# Side-chain recognition between an antibody Fv and an AraC-type domain

The target is an AraC-type arabinose-binding/dimerisation domain-containing protein from Myxococcales, or one domain of it: MTMEIAVLHRAACATVVDYRCRARPGDPAVEERHRDLSLSYVRRGSFGYRSRGAAHELVAGATLVGHAGEAYRCTHDHHGGGDECLSFQFSADALEALGAAPRPWPA

The starting Fv: VH: EVQLVESGGGLVQPGGSLRLSCAASGFTISLYGMTWVRQAPGKGLEWIGYIGSYLGRAYYASWAKSRSTISRDTSKNTVYLQMGSLRAEDMAVYYCARELYGNYYELDAWGQGTTVTVSS VL: AIRMTQSPSSFSASTGDRVTITCQASESIYVFLSWYQQKPGKAPKLLIYYASILHSGVPSRFSGSGSGTDFTLTISSLQPEDFATYYCAQDYNYRSRARVFGGGTKVEIK

Here is the predicted structure of the unmutated complex.
């Protein structure tokens, strides 16, 4: 897997990360899982995203919420290859601070 | 120029306690999760616990929970491990390490370790 | 609890050899596996995280692969500085950040 990762900003509650994926059409989809809550924005490119039995095509401008513990797969069969995402990765104890209040999150 | 320097190791008696320090330089500990890991002589690595970046909340391995405290002093950029009721099996090199970032809990910087010897 | 089994526990190799080390989890850990290198008297160093992503500054002769339960660290052409013990680790439990290390694989000079 060819993935380039750069940290753009770091705070106690979250880290802002630039993901650059070089996956190509035909690369095998691998089942993955979100560990921490993340909010990702597709800046360039596209990829397929499958989670909870639903399939989505994420293109530039799309936003993805990664829920802690949620399984997913990324696919590239219908895409020109590669994507660039800006991701806000929240720290685990920031989630606990949020969890001290009512949580409207689906999960 | 990221460095972690553990200190406070040495000879302790069974039933005694230890207080280890991990002084960090080249980064601010309040921006990272911090972890303690130990390694007994000739053995593998064993996770002890972690302290979170935002609230400074500590989490422990089940075996360590009843006798360990992980804390930090952000003004000194230092993380601490206190452990009581020491036994021969606690003889080890104790490392502190920092977490990589975000959704990656991997330990990208480690200190040199400090050795704790438990006498018989 | 998830157990990590590394194999082999040790082996001898020559400079220039292609080296493969395996790590097996007792249940799926998806891609939450990292590889560390430890030389005698030194702290571990992170080599690979997320099963296959090279940490900054790690030579390209190192590569990782696998997902689920079976993972491999490969050194394409062993160098003198690569004789060390290698550990896999999983930290799949996002709530506790609990980590489980494999037992290690010692790579010795033939």
């Amino acid at each position: 897997m060819t993935m380039e990762i750069a940290v753009l900003h770091r705070a106690a509650c979250a880290t802002v990360v630039d993901y650059r994926c070089r996956a190509r059409p035909g690369d095998p989809a691998v089942e993955e899982r979100h560990r921490d809550l993340s909010l990702s924005y597709v800046r360039r490119g596209s990829f397929g995203y499958r989670s909870r039995g639903a399939a989505h095509e994420l293109v530039a401008g799309a936003t993805l919420v990664g829920h802690a513990g949620e399984a997913y797969r990324c696919t590239h069969d219908h895409h020109g290859g590669g994507d660039e995402c800006l991701s806000f990765q929240f720290s685990a104890d920031a989630l606990e601070a949020l969890g001290a209040a009512p949580r409207p999150w689906p999960a | 120029e990221v460095q972690l320097v553990e200190s406070g190791g040495g000879l302790v008696q069974p039933g005694g306690s230890l207080r280890l320090s991990c002084a960090a330089s080249g980064f601010t500990i309040s921006l990272y999760g911090m972890t303690w890991v130990r390694q007994a002589p000739g053995k593998g690595l064993e996770w002890i616990g972690y302290i979170g970046s935002y609230l400074g909340r500590a989490y422990y391995a089940s075996w360590a929970k009843s006798r360990s405290t992980i804390s930090r002093d952000t003004s000194k950029n230092t993380v601490y491990l206190q452990m009581g009721s020491l036994r021969a099996e606690d003889m080890a090199v104790y490392y502190c390490a920092r977490e990589l970032y975000g959704n990656y809990y991997e330990l990208d910087a480690w200190g040199q370790g400090t050795t704790v010897t438990v006498s018989s | 609890a998830i157990r990590m089994t590394q194999s082999p526990s040790s082996f001898s190799a020559s400079t220039g050899d292609r080296v493969t080390i395996t790590c097996q989890a007792s249940e799926s850990i998806y891609v939450f596996l990292s590889w560390y290198q430890q030389k005698p008297g030194k702290a571990p160093k992170l080599l690979i995280y997320y099963a296959s992503i090279l940490h900054s500054g790690v030579p390209s002769r190192f590569s990782g692969s696998g997902s689920g339960t079976d993972f491999t660290l490969t050194i394409s052409s062993l160098q003198p500085e690569d004789f060390a013990t290698y550990y896999c680790a999983q930290d799949y439990n996002y709530r506790s950040r609990a980590r489980v290390f494999g037992g290690g694989t010692k790579v010795e000079i033939k």

Numbering is sequential along each chain. Antibody residues carry VH or VL, and unprefixed residues belong to the target.

The site centres on the charged stretch E31–D36, met by VL and CDR-H3. Nearby, I5, V7 and Y19 offer a largely nonpolar surface. CDR-H1 lies against R10, while CDR-H2 faces a helix bearing the acidic D93 and E96. All structures and outcomes here come from computation, and none has been measured experimentally.

## 1. VH Y54→A / VL F32→Y

VH Y54 lies against A12, C13, D93, A94 and A97, and VL F32 against R33 and R35. By the model, the variant is more likely to bind, and both replacements are kept. Alanine preserves the backbone hydrogen bond to D93, while tyrosine adds one to the R33 backbone. The new bond may help, though the two effects cannot be separated.

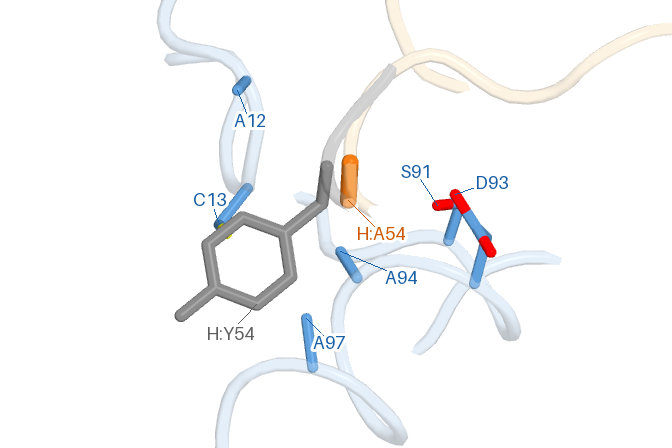
VH Y54→A near A12, D93 and A94, with the old side chain gray, the new one orange and target residues blue. These views use one predicted model apiece and draw its polar contacts as dashes; the description keeps to bonds found in a majority of the models.

## 2. VH L55→P / VL Y92→E

VH L55 touches D93, E96 and A97, its backbone bonding to D93; VL Y92 hydrogen-bonds to R33. The predicted chance of binding is about unchanged, and neither replacement is kept. Proline, lacking an amide hydrogen, loses the D93 bond, and glutamate only grazes R33. The Fv shifts and VH Y59 bonds to D93, perhaps compensating.

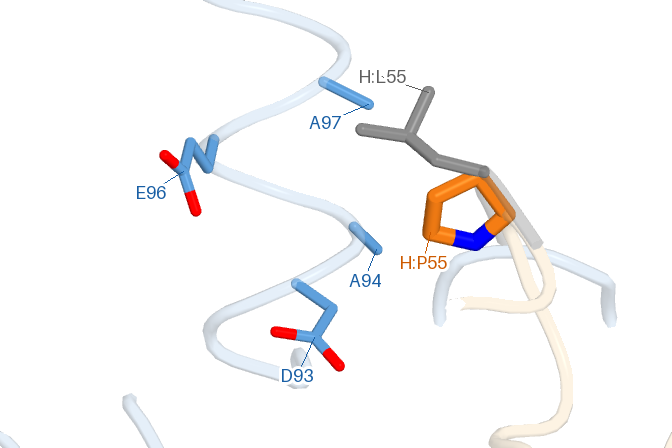
VH L55→P beside D93, E96 and A97.

## 3. VH S53→A / VH N103→S / VL Y92→F

These side chains hydrogen-bond to the A12 backbone, the D36 backbone and R33, respectively. The model finds binding less likely than for the best design so far. All three bonds disappear, and a new one from serine to Q89 apparently cannot make up for them.

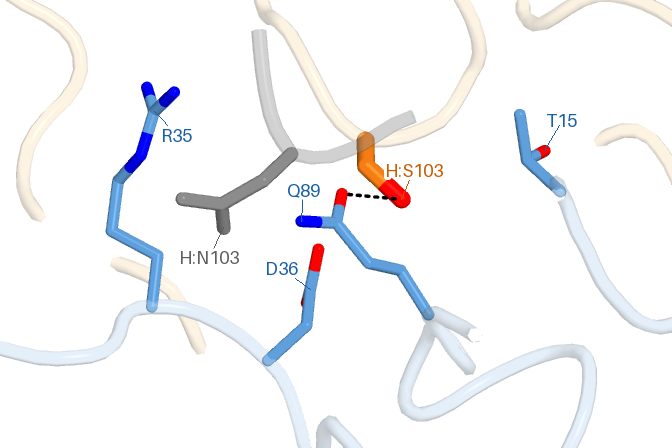
VH N103→S among R35, D36 and Q89.

## 4. VH Y105→L / VL Y30→S / VL Y49→K

VH Y105 contacts R35 and bonds to D36, VL Y30 covers E31–R33, and framework residue VL Y49 brushes I5. Binding becomes far less likely in the model. No reliable complex emerges, but stripping two aromatic rings from the charged stretch is a plausible cause.

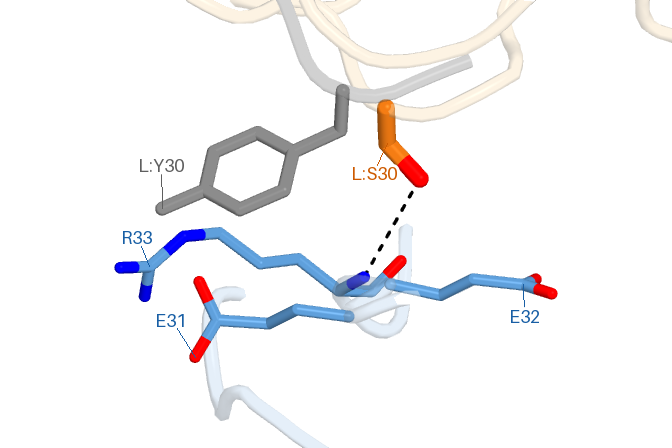
VL Y30→S beside E31, E32 and R33.

## 5. VH G102→F / VH Y105→F / VL Y92→F

VH G102 skims R10, T15, D36 and Q89, while the tyrosines bond to D36 and R33, respectively. The variant is predicted to be less likely to bind. VH F102 reaches A14, T15 and S91, but both hydroxyl bonds vanish and VH N103 releases R35 and D36. The added bulk may rearrange CDR-H3.

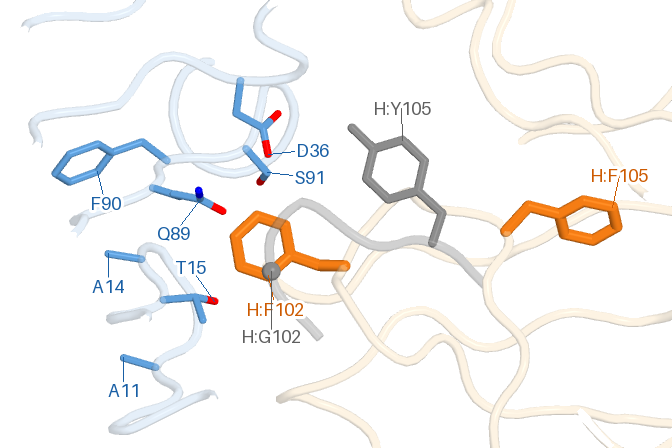
VH G102→F / VH Y105→F near T15, D36 and S91, with the old binder overlaid on the new pose.

## 6. VH L31→I / VL D91→N / VL Y94→H

VH L31 rests on R10 and A11, VL D91 forms a salt bridge with R35, and VL Y94 touches R35, A68 and G69. The modelled likelihood of binding falls. Isoleucine and histidine both find hydrogen bonds involving backbone, but neutral asparagine cannot keep the salt bridge, which may be the costlier change.

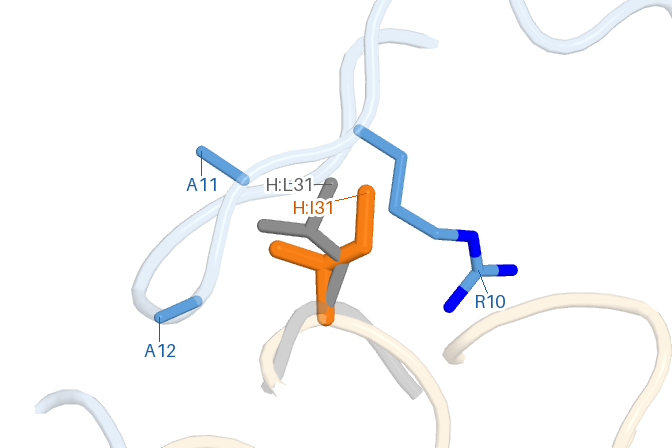
VH L31→I against R10, A11 and A12.

## 7. VH G52→D / VH Y101→T / VL Y92→N

VH G52 just reaches D93, VH Y101 covers I5 and V7, and VL Y92 bonds to R33. This combination is less likely to bind, by the model. Threonine leaves the nonpolar patch, and asparagine bonds to R35 instead. The new aspartate sits against D93, and repulsion could explain the loss of two backbone bonds to that residue.

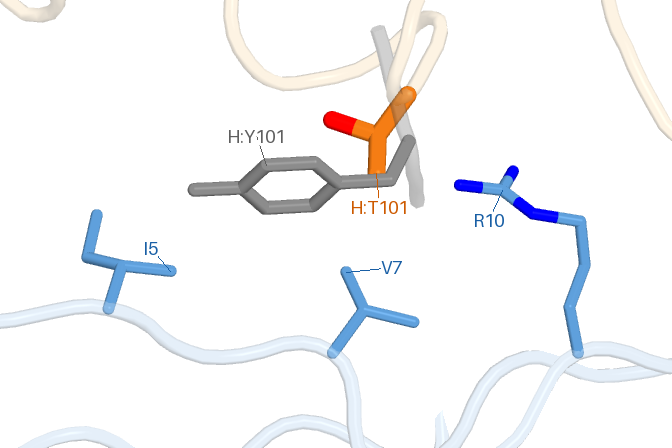
VH Y101→T with I5, V7 and R10.

## 8. VH R57→Y / VL I53→P

VH R57 pairs with E96, and VL I53 lightly touches I5. The computed chance of binding drops sharply, leaving no trustworthy structure. Tyrosine cannot supply the positive charge, and proline may distort CDR-L2; either could be responsible.

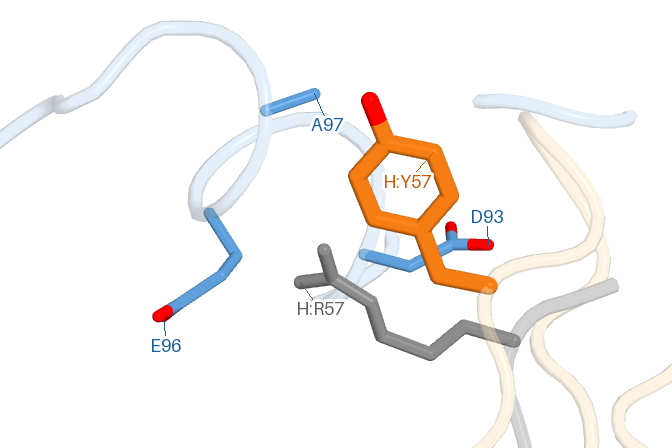
VH R57→Y near D93, E96 and A97.

## 9. VH L31→W / VH S53→I

VH L31 contacts R10 and A11, and VH S53 bonds to the A12 backbone. The model rates this variant less likely to bind. Tryptophan extends to A12, while isoleucine trades the A12 bond for a backbone bond to D93. These contacts do not clearly explain the decline.

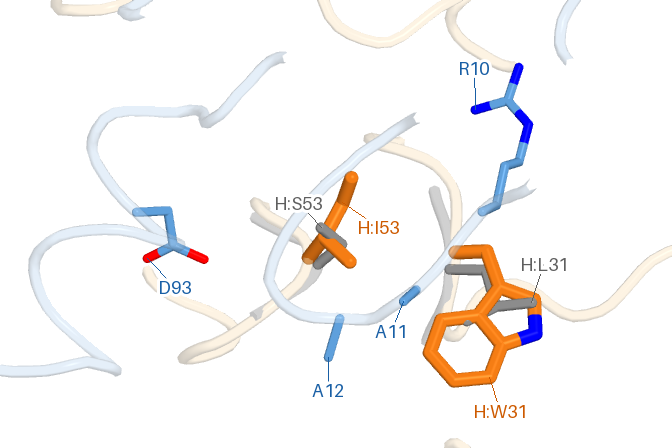
VH L31→W / VH S53→I beside R10, A11, A12 and D93.

## 10. VH G56→R / VH N103→H

VH G56 grazes D93, and VH N103 bonds to R35, D36 and Q89. Binding is again predicted to be less likely. Arginine finds no lasting partner, and histidine bonds to Q89 but loses D36. Serine does the same in variant 3, suggesting that asparagine's amide particularly suits the D36 backbone.

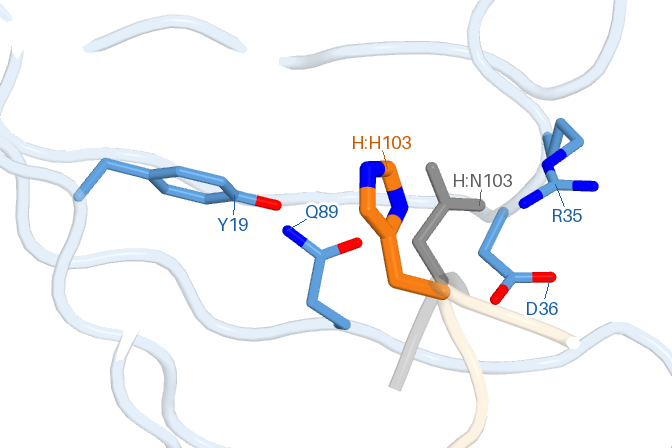
VH N103→H among Y19, R35, D36 and Q89.

## 11. VH Y101→W / VH Y104→E / VL Y32→A

VH Y101 covers I5 and V7, VH Y104 covers I5 and Y19, and VL Y32 engages R33 and R35. By the model, the replacements lower the chance of binding. Tryptophan preserves the packing, but alanine loses contact. Glutamate abandons the nonpolar surface for R35, where neighbouring D36 probably repels it.

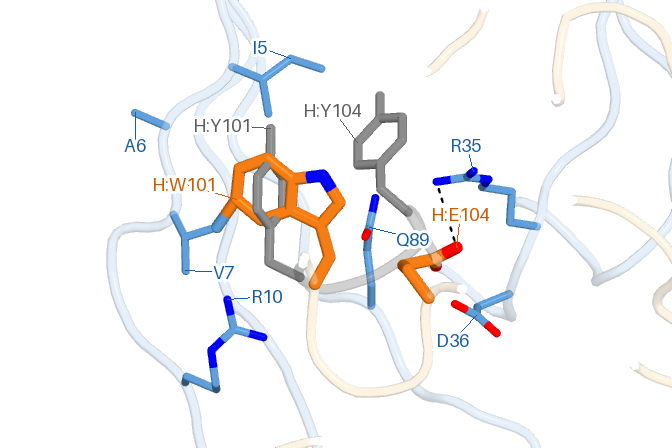
VH Y101→W / VH Y104→E with I5, V7, R35 and D36.

## 12. VH L55→T / VH E106→D

VH L55 lies along D93, E96 and A97, whereas VH E106 by now has no stable target contact. The model makes this variant more likely to bind, and it becomes the best design so far. Threonine retains the packing and backbone bond while adding a hydroxyl bond to D93, which the VH S53 backbone now also engages. Aspartate stays out of contact, so threonine is the likelier contributor, though it is not tested alone.

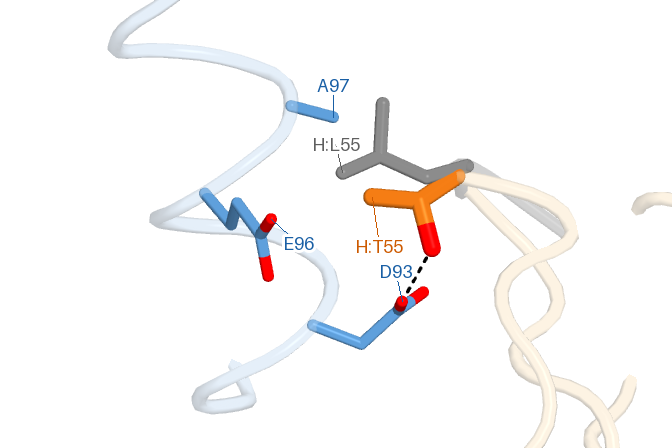
VH L55→T against D93, E96 and A97.

## 13. VH Y32→D / VH L100→F / VH G102→D

VH Y32 and the VH L100 backbone bond to R10, and VH G102 sits close to R10 and D36. In the prediction, binding is much less likely. No dependable arrangement is found. Removing the ring from R10 and placing an acid near D36 may both hurt.

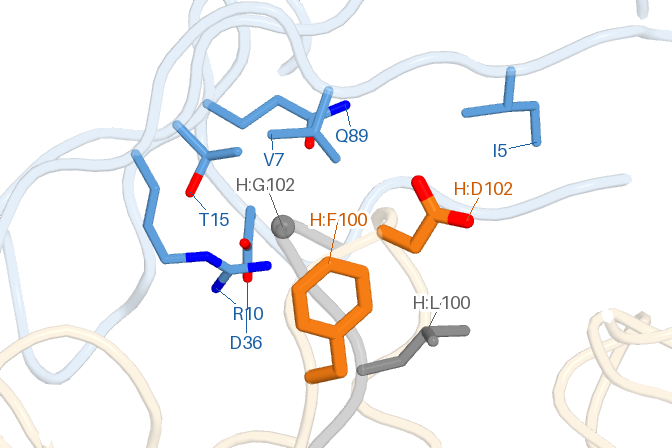
VH G102→D / VH L100→F near R10, T15 and D36, with the variant overlaid on the earlier pose.

## 14. VL Y50→H / VL Y94→L

VL Y50 touches M1 and bonds to E32, while VL Y94 lies against R35 and A68. The pair reduces the modelled likelihood of binding. Histidine keeps the E32 bond without the packing, and leucine retains only R35. Reduced surface coverage is a possible reason.

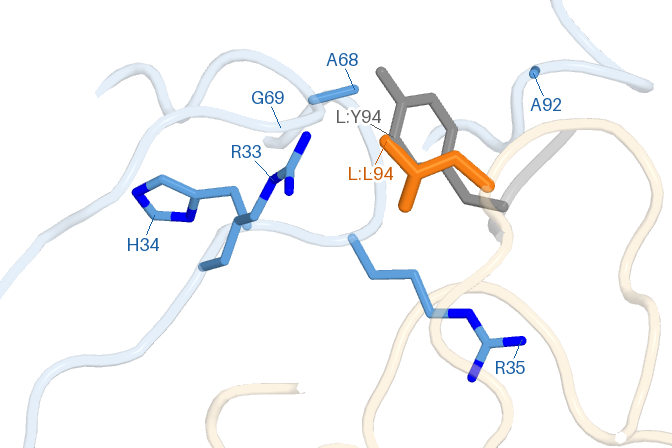
VL Y94→L near R35, A68 and G69.

## 15. VL Y50→H / VL Y94→F

The same tyrosines change, one from beside M1 and E32, the other from beside R35 and A68. This variant too is less likely to bind than the best design so far, by the model. Phenylalanine covers R35, A68 and G69, while histidine again keeps only its E32 bond. Suspicion falls on the shared histidine, although both variants also remove the VL Y94 hydroxyl.

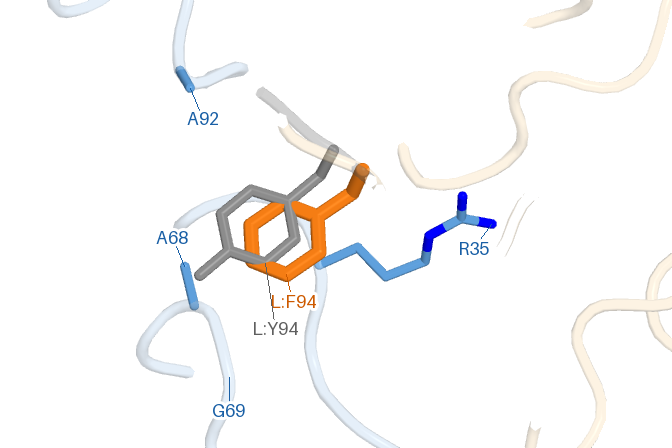
VL Y94→F with R35, A68, G69 and A92.

## 16. VH Y105→L / VL I53→L / VL D91→G

VH Y105 engages R35 and D36, VL I53 touches M1, and VL D91 pairs with R35. The model judges binding far less likely. VL L53 reaches I5, but VH L105 loses contact and glycine keeps only the backbone bond to R35. Loosening both chains' hold on R35 and D36 probably accounts for the large fall.

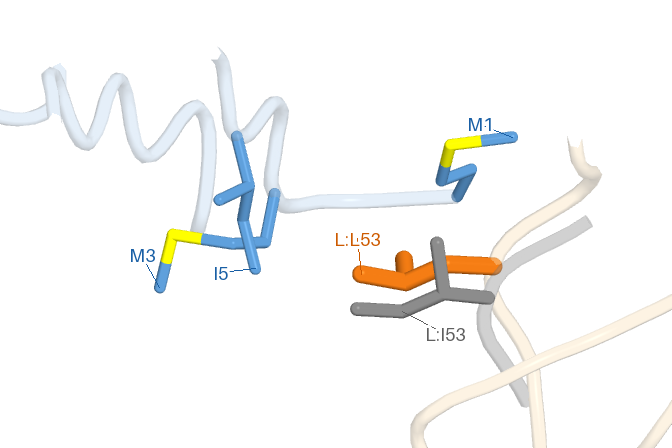
VL I53→L beside M1, M3 and I5.

## 17. VH Y101→G / VL Y30→F / VL R95→P

VH Y101 covers I5 and V7, VL Y30 spans E31–R33 and bonds to R33, and VL R95 brushes A92. The predicted likelihood of binding rises, and all three replacements are kept. Glycine gives up the packing, phenylalanine covers the same stretch without the bond, and proline remains peripheral. Elsewhere, VH Y104 gains a bond to Y19, VL Y32 meets W105 and VL I53 meets M3. The replaced residues' own contacts do not explain the gain; the loops may settle more favorably.

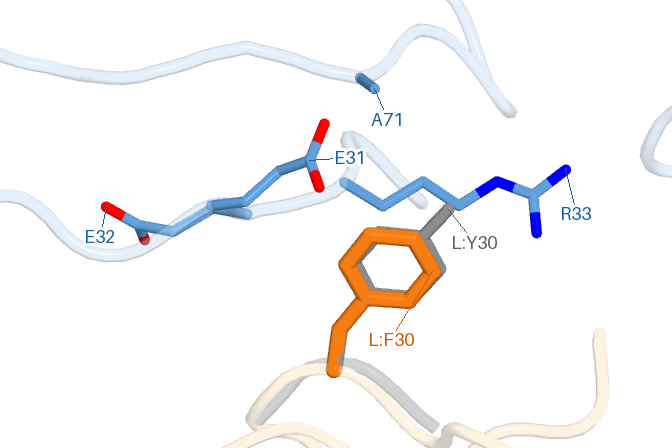
VL Y30→F against E31, E32 and R33.

## What the target asks of a binder

Variant 17 is the best design overall: VH: EVQLVESGGGLVQPGGSLRLSCAASGFTISLYGMTWVRQAPGKGLEWIGYIGSATGRAYYASWAKSRSTISRDTSKNTVYLQMGSLRAEDMAVYYCARELGGNYYDLDAWGQGTTVTVSS VL: AIRMTQSPSSFSASTGDRVTITCQASESIFVYLSWYQQKPGKAPKLLIYYASILHSGVPSRFSGSGSGTDFTLTISSLQPEDFATYYCAQDYNYPSRARVFGGGTKVEIK

It carries VH Y54→A / VH L55→T / VH Y101→G / VH E106→D and VL Y30→F / VL F32→Y / VL R95→P. By the model, it is far more likely to bind than the starting Fv, and its interface is confidently predicted.

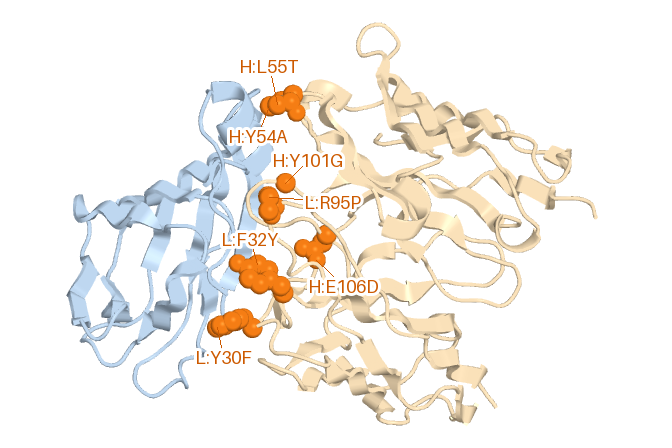
The final complex, with the target pale blue, the binder pale orange and side chains that differ from the start as orange spheres.

Because replacements always come in groups, preferences at single positions remain inferences. At the centre, the predictions favor an acid at VL 91 for R35, with asparagine at VH 103 and tyrosine at VH 105 for D36. Around these they favor aromatic rings: phenylalanine suffices at VL 30, while tyrosines at VL 32, 50, 92 and 94 line the charged stretch. Further tyrosines at VH 32 and VH 104 cover R10 and the I5/Y19 surface, respectively.

On the acidic helix, the predictions favor backbone hydrogen-bond donors at VH 53–55, a threonine hydroxyl at VH 55 for D93, and arginine at VH 57 for E96. Large rings appear dispensable at VH 54 and VH 101. The model disfavors designs that put acids beside D36 or D93, replace the glycine at VH 102, or thin the polar network around R35 and D36.